Interviewer: The target is a PilZ domain-containing protein from an unclassified Novosphingobium, possibly just one domain of it: MQPRQETRSPILWRVQVRAENGLRSFGHMIDLSAGGCCIEAEDKPPRIKSRILVRPDGLDGFAAQVQWVRGRQFGAAFDRPIYGPVLDHFVRKHAALAPYVSLGALG

The starting binder is a nanobody: DVQLVESGGGLVQPGGSLRLSCAASESISKNAAMAWYRQGPGEQRELVAVIFGPDRTKYADSVKGRFTISRDNAKNMVYLLMSNLRPEDTAVYYCNRGPGEPWGQGTQVTVSS

How does it sit?

Designer: All structures and outcomes here are computed predictions, with nothing measured. Numbering runs sequentially along each chain, without an antibody scheme.

In CDR1, Ser29 and Asn31 hydrogen-bond to the backbone of target Glu42, Asn31 also engages target Arg72, and Ala33 rests against target His28. In CDR2, Val50 and Phe52 cover target Leu12, Phe52 also reaches target Ile30 and Glu40, and Arg56 forms a salt bridge with that glutamate. In CDR3, Arg97 and Glu101 meet target Arg14, and Pro99 leans on target His94.

Interviewer: Which way does p.Gly100Asp shift affinity?

Designer: Neither way; predicted affinity is about unchanged. The CDR3 glycine only grazes target Asp57. The aspartate hydrogen-bonds to target Trp13, forms a salt bridge with Lys93 and touches His94. These contacts look favorable but bring no evident gain, so the replacement is not kept.

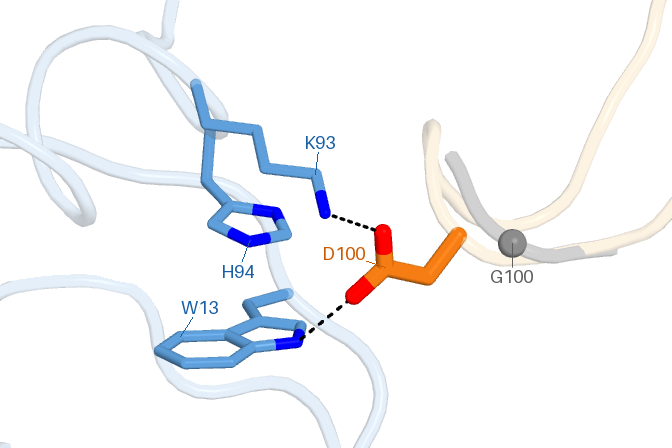
Binder p.Gly100Asp near target Trp13, Lys93 and His94, with the old side chain gray, the new one orange and target residues blue. Each close-up shows one of several predicted models, with close polar atoms joined by dashes; a bond that most other predictions lack is treated as absent in the text.

Interviewer: What happens to binding in the p.Tyr59Phe variant?

Designer: It likely stays put. This CDR2 tyrosine only brushes target Leu97, and phenylalanine makes no lasting contact, so the hydroxyl seems dispensable. Tyr59 stays.

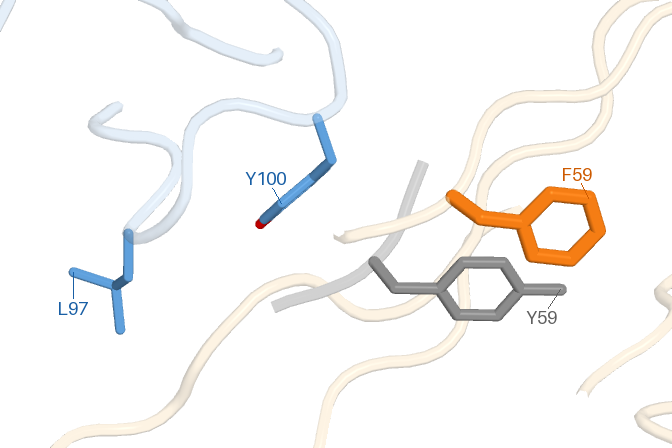
Binder p.Tyr59Phe with target Leu97 and Tyr100.

Interviewer: Does p.Gly53Pro raise, lower or preserve binding?

Designer: It is predicted to preserve it. Gly53 in CDR2 skims target Arg72, while proline has no regular partner. Proline restricts the backbone, but to no apparent benefit here, and the starting design stands.

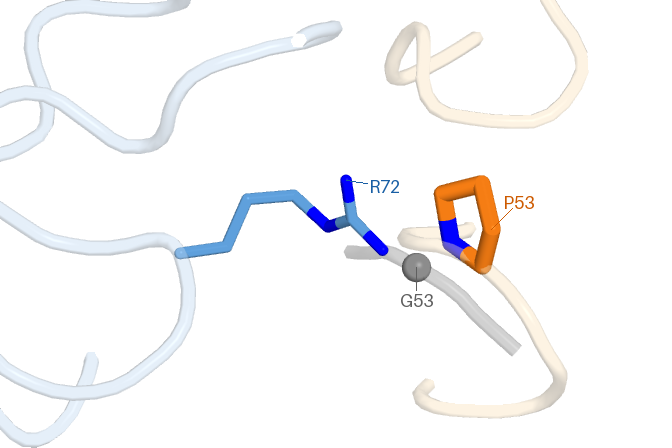
Binder p.Gly53Pro beside target Arg72.

Interviewer: How does p.Asn31Tyr + p.Phe52Thr look for binding?

Designer: Poor; predicted binding deteriorates. Asn31 offers a compact amide to target Glu42 and Arg72, and Phe52 lays a broad ring over target Leu12 and Ile30. With a bulky tyrosine and a small threonine in their places, the binder cannot be positioned reliably. Either could be responsible, and both are dropped.

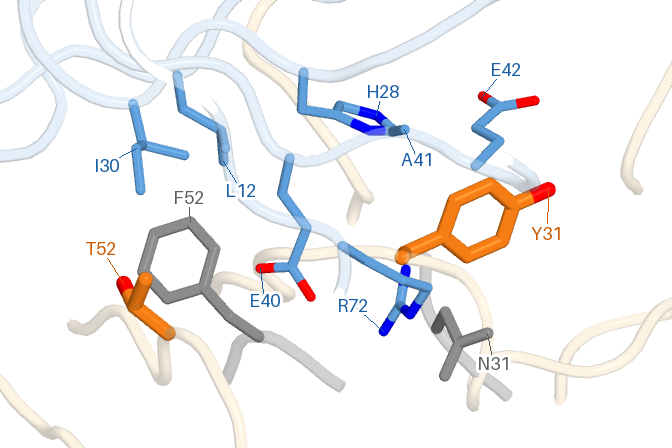
Binder p.Asn31Tyr + p.Phe52Thr among target Leu12, His28, Ile30, Glu40, Glu42 and Arg72.

Interviewer: Predict the direction in which p.Tyr59Arg shifts affinity.

Designer: Neither direction; affinity is likely unchanged. The faint contact with target Leu97 goes, and arginine finds no stable partner. Since both phenylalanine and arginine are tolerated, position 59 probably contributes little. The replacement is set aside.

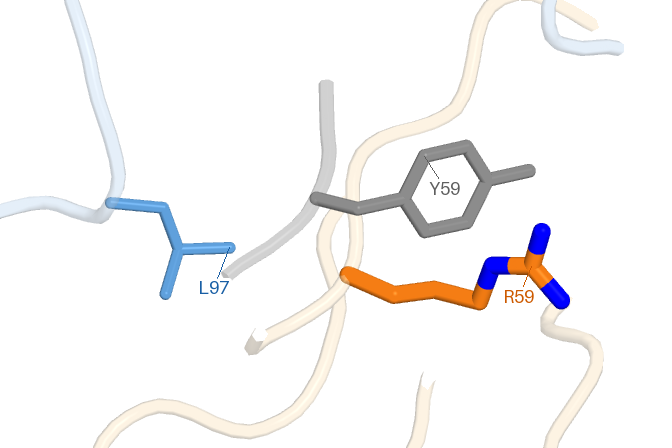
Binder p.Tyr59Arg near target Leu97.

Interviewer: What happens with p.Asn31Leu + p.Phe52Leu?

Designer: Binding likely goes down, and the placement is again uncertain. Leucine at 31 cannot make side-chain hydrogen bonds near target Glu42 and Arg72. At 52 it stays hydrophobic but lacks the flat ring that covers target Leu12 and Ile30. The two effects cannot be separated, and neither replacement is kept.

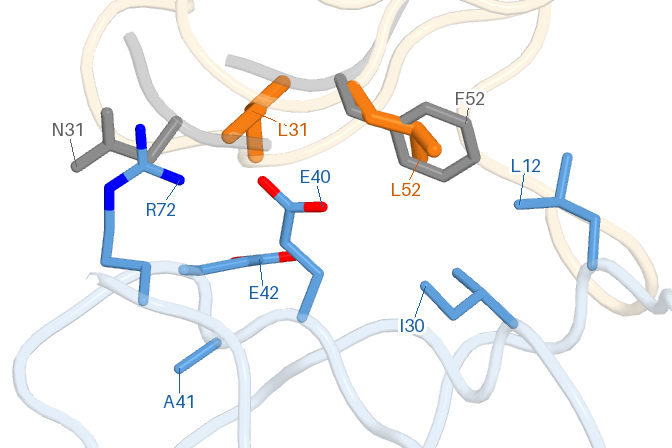
Binder p.Asn31Leu + p.Phe52Leu, laid onto the earlier design's pose, with target Leu12, Ile30, Glu40, Glu42 and Arg72.

Interviewer: Indicate whether p.Arg97Ala raises, lowers or preserves binding.

Designer: It lowers predicted binding. Arg97 in CDR3 lies along target Arg14, and its backbone hydrogen-bonds to target His28. Removing a positive charge next to another might seem helpful, yet the alanine variant has no dependable docking position. I infer that the arginine's packing, or its support of the loop, outweighs the repulsion. Arg97 stays.

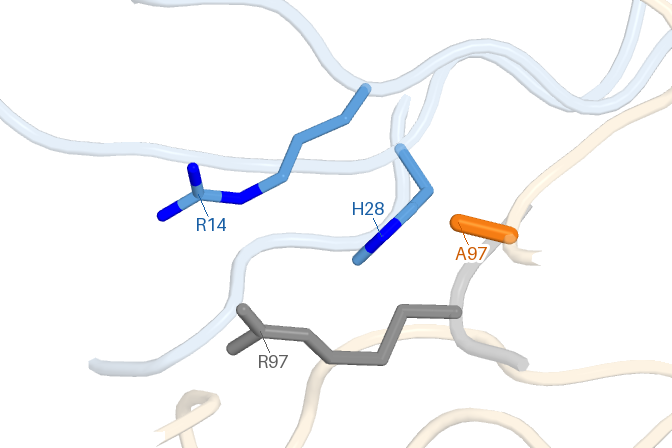
Binder p.Arg97Ala with target Arg14 and His28.

Interviewer: How does p.Glu101Phe look?

Designer: Unremarkable, with predicted binding unchanged. The CDR3 salt bridge to target Arg14 disappears, and the ring gains no steady contact. The binder shifts, parting its Ala32 from target Glu42 and its Arg97 from target Arg14. The contacts do not explain why these losses cost so little. The replacement is not adopted.

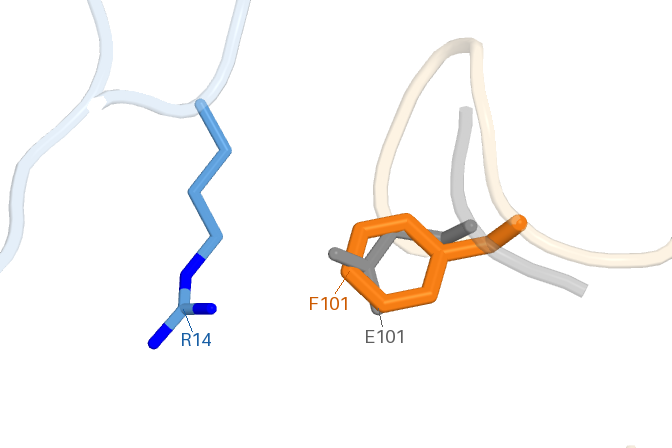
Binder p.Glu101Phe beside target Arg14.

Interviewer: Which way does p.Pro54Arg move affinity?

Designer: Neither way, by prediction. Pro54 in CDR2 is at the fringe of target Arg72, and the new arginine engages nothing consistently, which may be why the like charge does no harm. Proline remains.

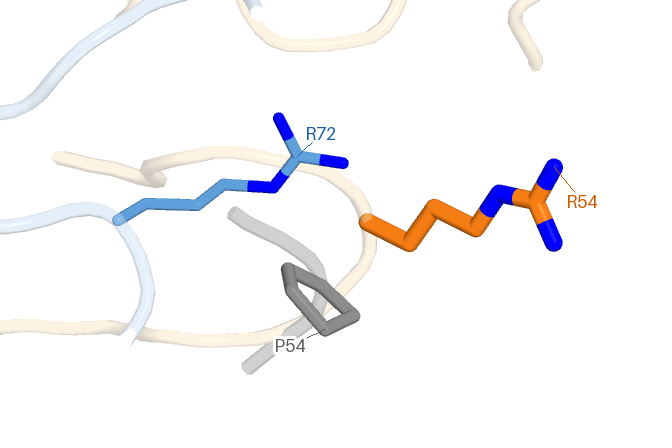
Binder p.Pro54Arg near target Arg72.

Interviewer: What happens to binding with p.Pro54Gln + p.Glu101Thr?

Designer: It likely holds level. The binder shifts and gives up both its light touch on target Arg72 and its salt bridge with target Arg14, with neither new residue finding a partner. That bridge again looks optional in this design. The starting sequence is still the best design so far.

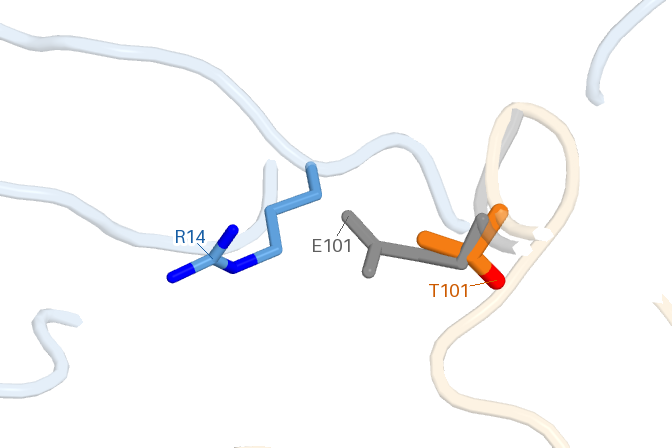
Binder p.Glu101Thr with target Arg14.

Interviewer: Does p.Ala33Thr raise, lower or preserve binding?

Designer: It is expected to preserve it. Threonine sits against target His28 as alanine does, but the binder moves and its Phe52 leaves target Leu12. A branched side chain evidently fits at this CDR1 position, though this polar one offers no advantage and is not kept.

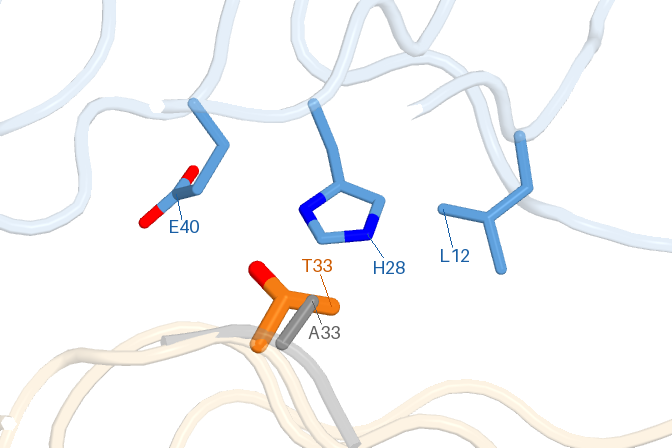
Binder p.Ala33Thr among target Leu12, His28 and Glu40.

Interviewer: How does p.Val50Gly + p.Phe52Tyr look for binding?

Designer: Neutral; modelled binding is about the same. Both CDR2 positions let go of target Leu12, and position 52 also leaves target Ile30 and Glu40. Glycine just grazes target Leu97, and tyrosine target His28. Keeping an aromatic ring may help, but the contacts do not account for this tolerance. Neither replacement carries forward.

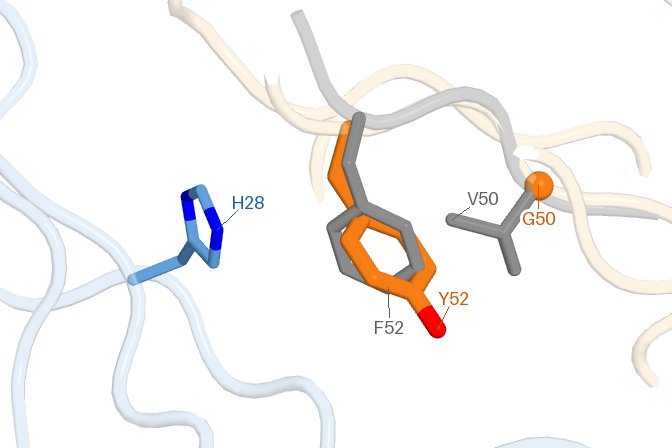
Binder p.Val50Gly + p.Phe52Tyr near target His28, with the old binder laid onto the new pose.

Interviewer: Predict how p.Ala33Val + p.Lys58Gln shifts affinity.

Designer: Upward; affinity likely rises. Valine keeps alanine's contact with target His28 and extends to target Leu12. It is shaped like threonine but has a methyl for the hydroxyl, which should suit a leucine neighbor. In CDR2, glutamine lies against target Leu97 as lysine does, without the charge. Either replacement or both could provide the gain. This becomes the best design so far.

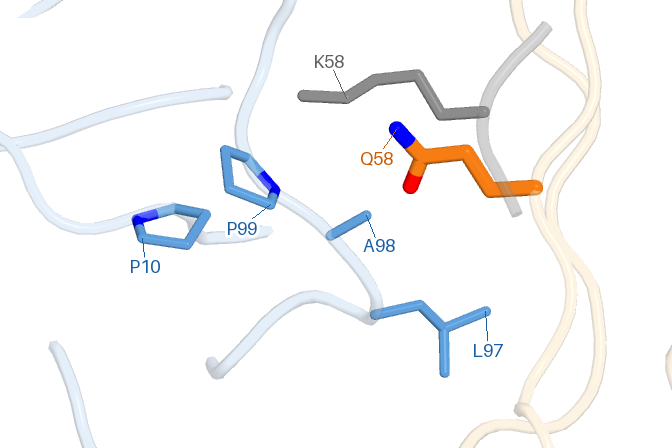
Binder p.Lys58Gln with target Pro10, Leu97, Ala98 and Pro99.

Interviewer: On that background, what happens with p.Ser29His + p.Asn31Thr?

Designer: Binding likely falls sharply. Ser29 and Asn31 both hydrogen-bond to the backbone of target Glu42, and Asn31 also lies against target Arg72. The variant has no trustworthy placement. Backbone hydrogen bonds need precise geometry, which a larger histidine or a shorter, branched threonine may upset. Both replacements are discarded.

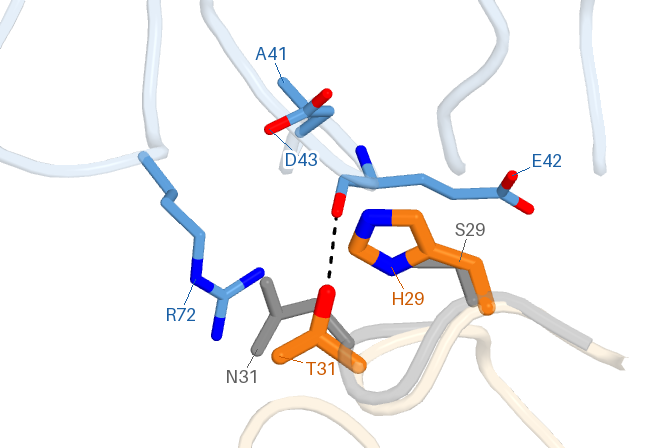
Binder p.Ser29His + p.Asn31Thr with target Ala41, Glu42, Asp43 and Arg72.

Interviewer: Indicate whether p.Pro99Tyr raises, lowers or preserves binding.

Designer: It raises predicted binding greatly. In the best design so far, this CDR3 proline hardly reaches target Leu12, Lys93 and His94. Tyrosine settles against the helical Lys93 and His94, where a lysine's long chain and a histidine's ring make good aromatic partners.

Elsewhere, binder Gly98 gains a backbone-to-backbone hydrogen bond with target Arg14, the backbone of binder Glu101 bonds to target Asp57, and framework Leu47 meets target Leu12. Losing proline's constraint may let the loop seat better. Tyr99 joins Val33 and Gln58 in the best design so far.

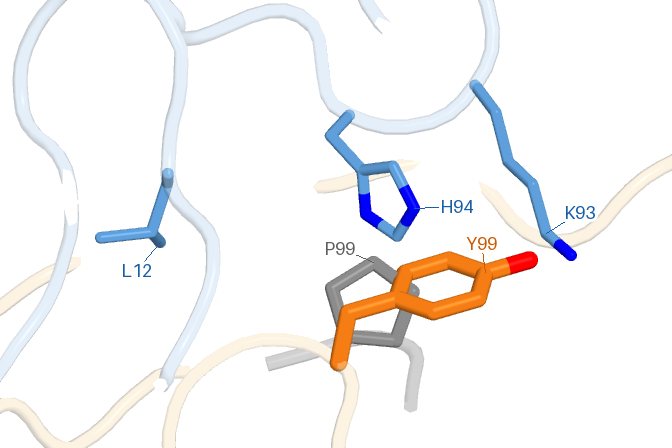
Binder p.Pro99Tyr with target Leu12, Lys93 and His94.

Interviewer: How does p.Gly100Asp look in this setting?

Designer: Promising: predicted binding improves. Where glycine only skirts target Asp57, aspartate lies against target Arg14 and forms a salt bridge with it. That apparently outweighs having binder Asp100 and Glu101 near the like-charged target Asp57, and losing a hydrogen bond from binder Gln58 to the backbone of target Ala98.

In the starting design, this same replacement pairs with target Lys93 and gains nothing. The intervening changes, perhaps Tyr99 especially, seem to give it a more useful partner. It is kept.

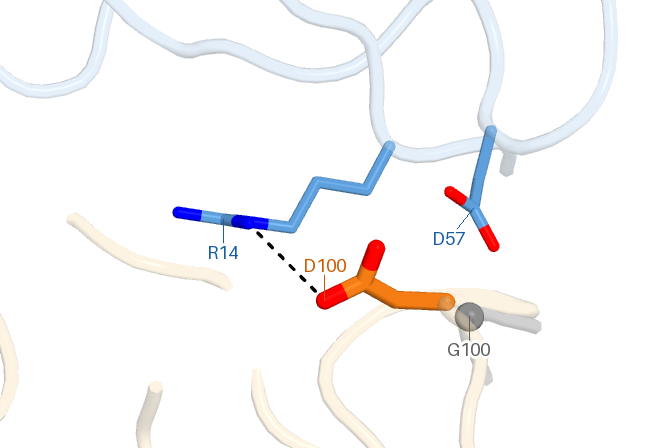
Binder p.Gly100Asp with target Arg14 and Asp57.

Interviewer: Which way does p.Asn31Asp + p.Arg97Met shift affinity?

Designer: Steeply downward, by prediction, with no reliable docking position. Aspartate lacks the amide donor that asparagine can offer the backbone of target Glu42, and brings a negative charge near that glutamate. Methionine removes the like charge beside target Arg14, but also the flat guanidinium group that could stack there. The loss cannot be assigned to either alone, and neither is kept.

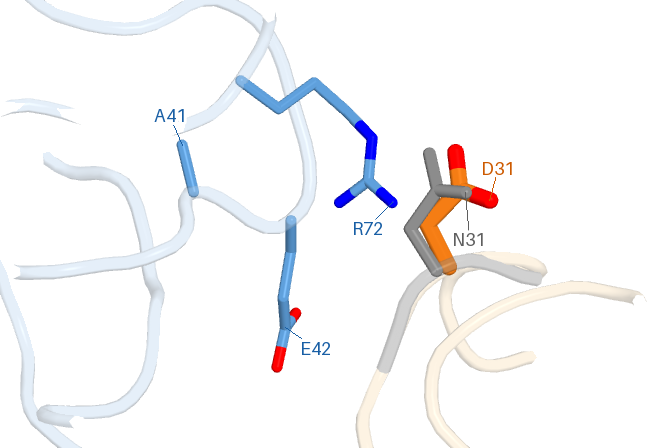
Binder p.Asn31Asp with target Ala41, Glu42 and Arg72.

Interviewer: Which design comes out best overall?

Designer: The one with p.Ala33Val + p.Lys58Gln + p.Pro99Tyr + p.Gly100Asp. It is predicted to bind far better than the start, with a confidently modelled interface: DVQLVESGGGLVQPGGSLRLSCAASESISKNAVMAWYRQGPGEQRELVAVIFGPDRTQYADSVKGRFTISRDNAKNMVYLLMSNLRPEDTAVYYCNRGYDEPWGQGTQVTVSS

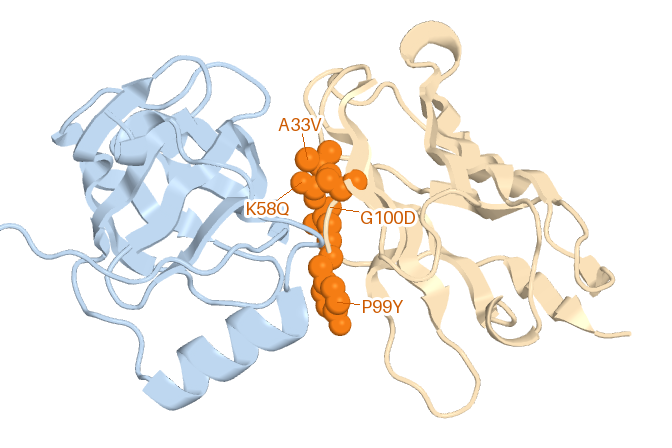
The final complex, with the target pale blue, the binder pale orange and side chains that differ from the start as orange spheres.

Interviewer: What does this target want from a binder?

Designer: In CDR3, the predictions favor an aromatic residue at 99 against target Lys93 and His94, the clearest single gain. With that and the other retained replacements in place, they favor aspartate at 100 for target Arg14. Arginine at 97 is worth keeping despite its like-charged neighbor.

In CDR1, they favor asparagine at 31 for the backbone of target Glu42. Every step that replaces it fares worse, although each also changes another residue. Hydrophobic Val33, Leu47 and Val50 gather around target Leu12, with Val33 supported only as a pair with Gln58, which lies against target Leu97 and Ala98. An aromatic ring seems safest at 52, where phenylalanine ends up against target His28 and Tyr100, and binder Arg56 hydrogen-bonds to that same tyrosine.

The replacements tried at binder positions 53, 54, 59 and 101 offer no predicted gain. The models argue mainly against disturbing Asn31, alongside Ser29 or Phe52, and against stripping away Arg97 just to relieve a charge clash.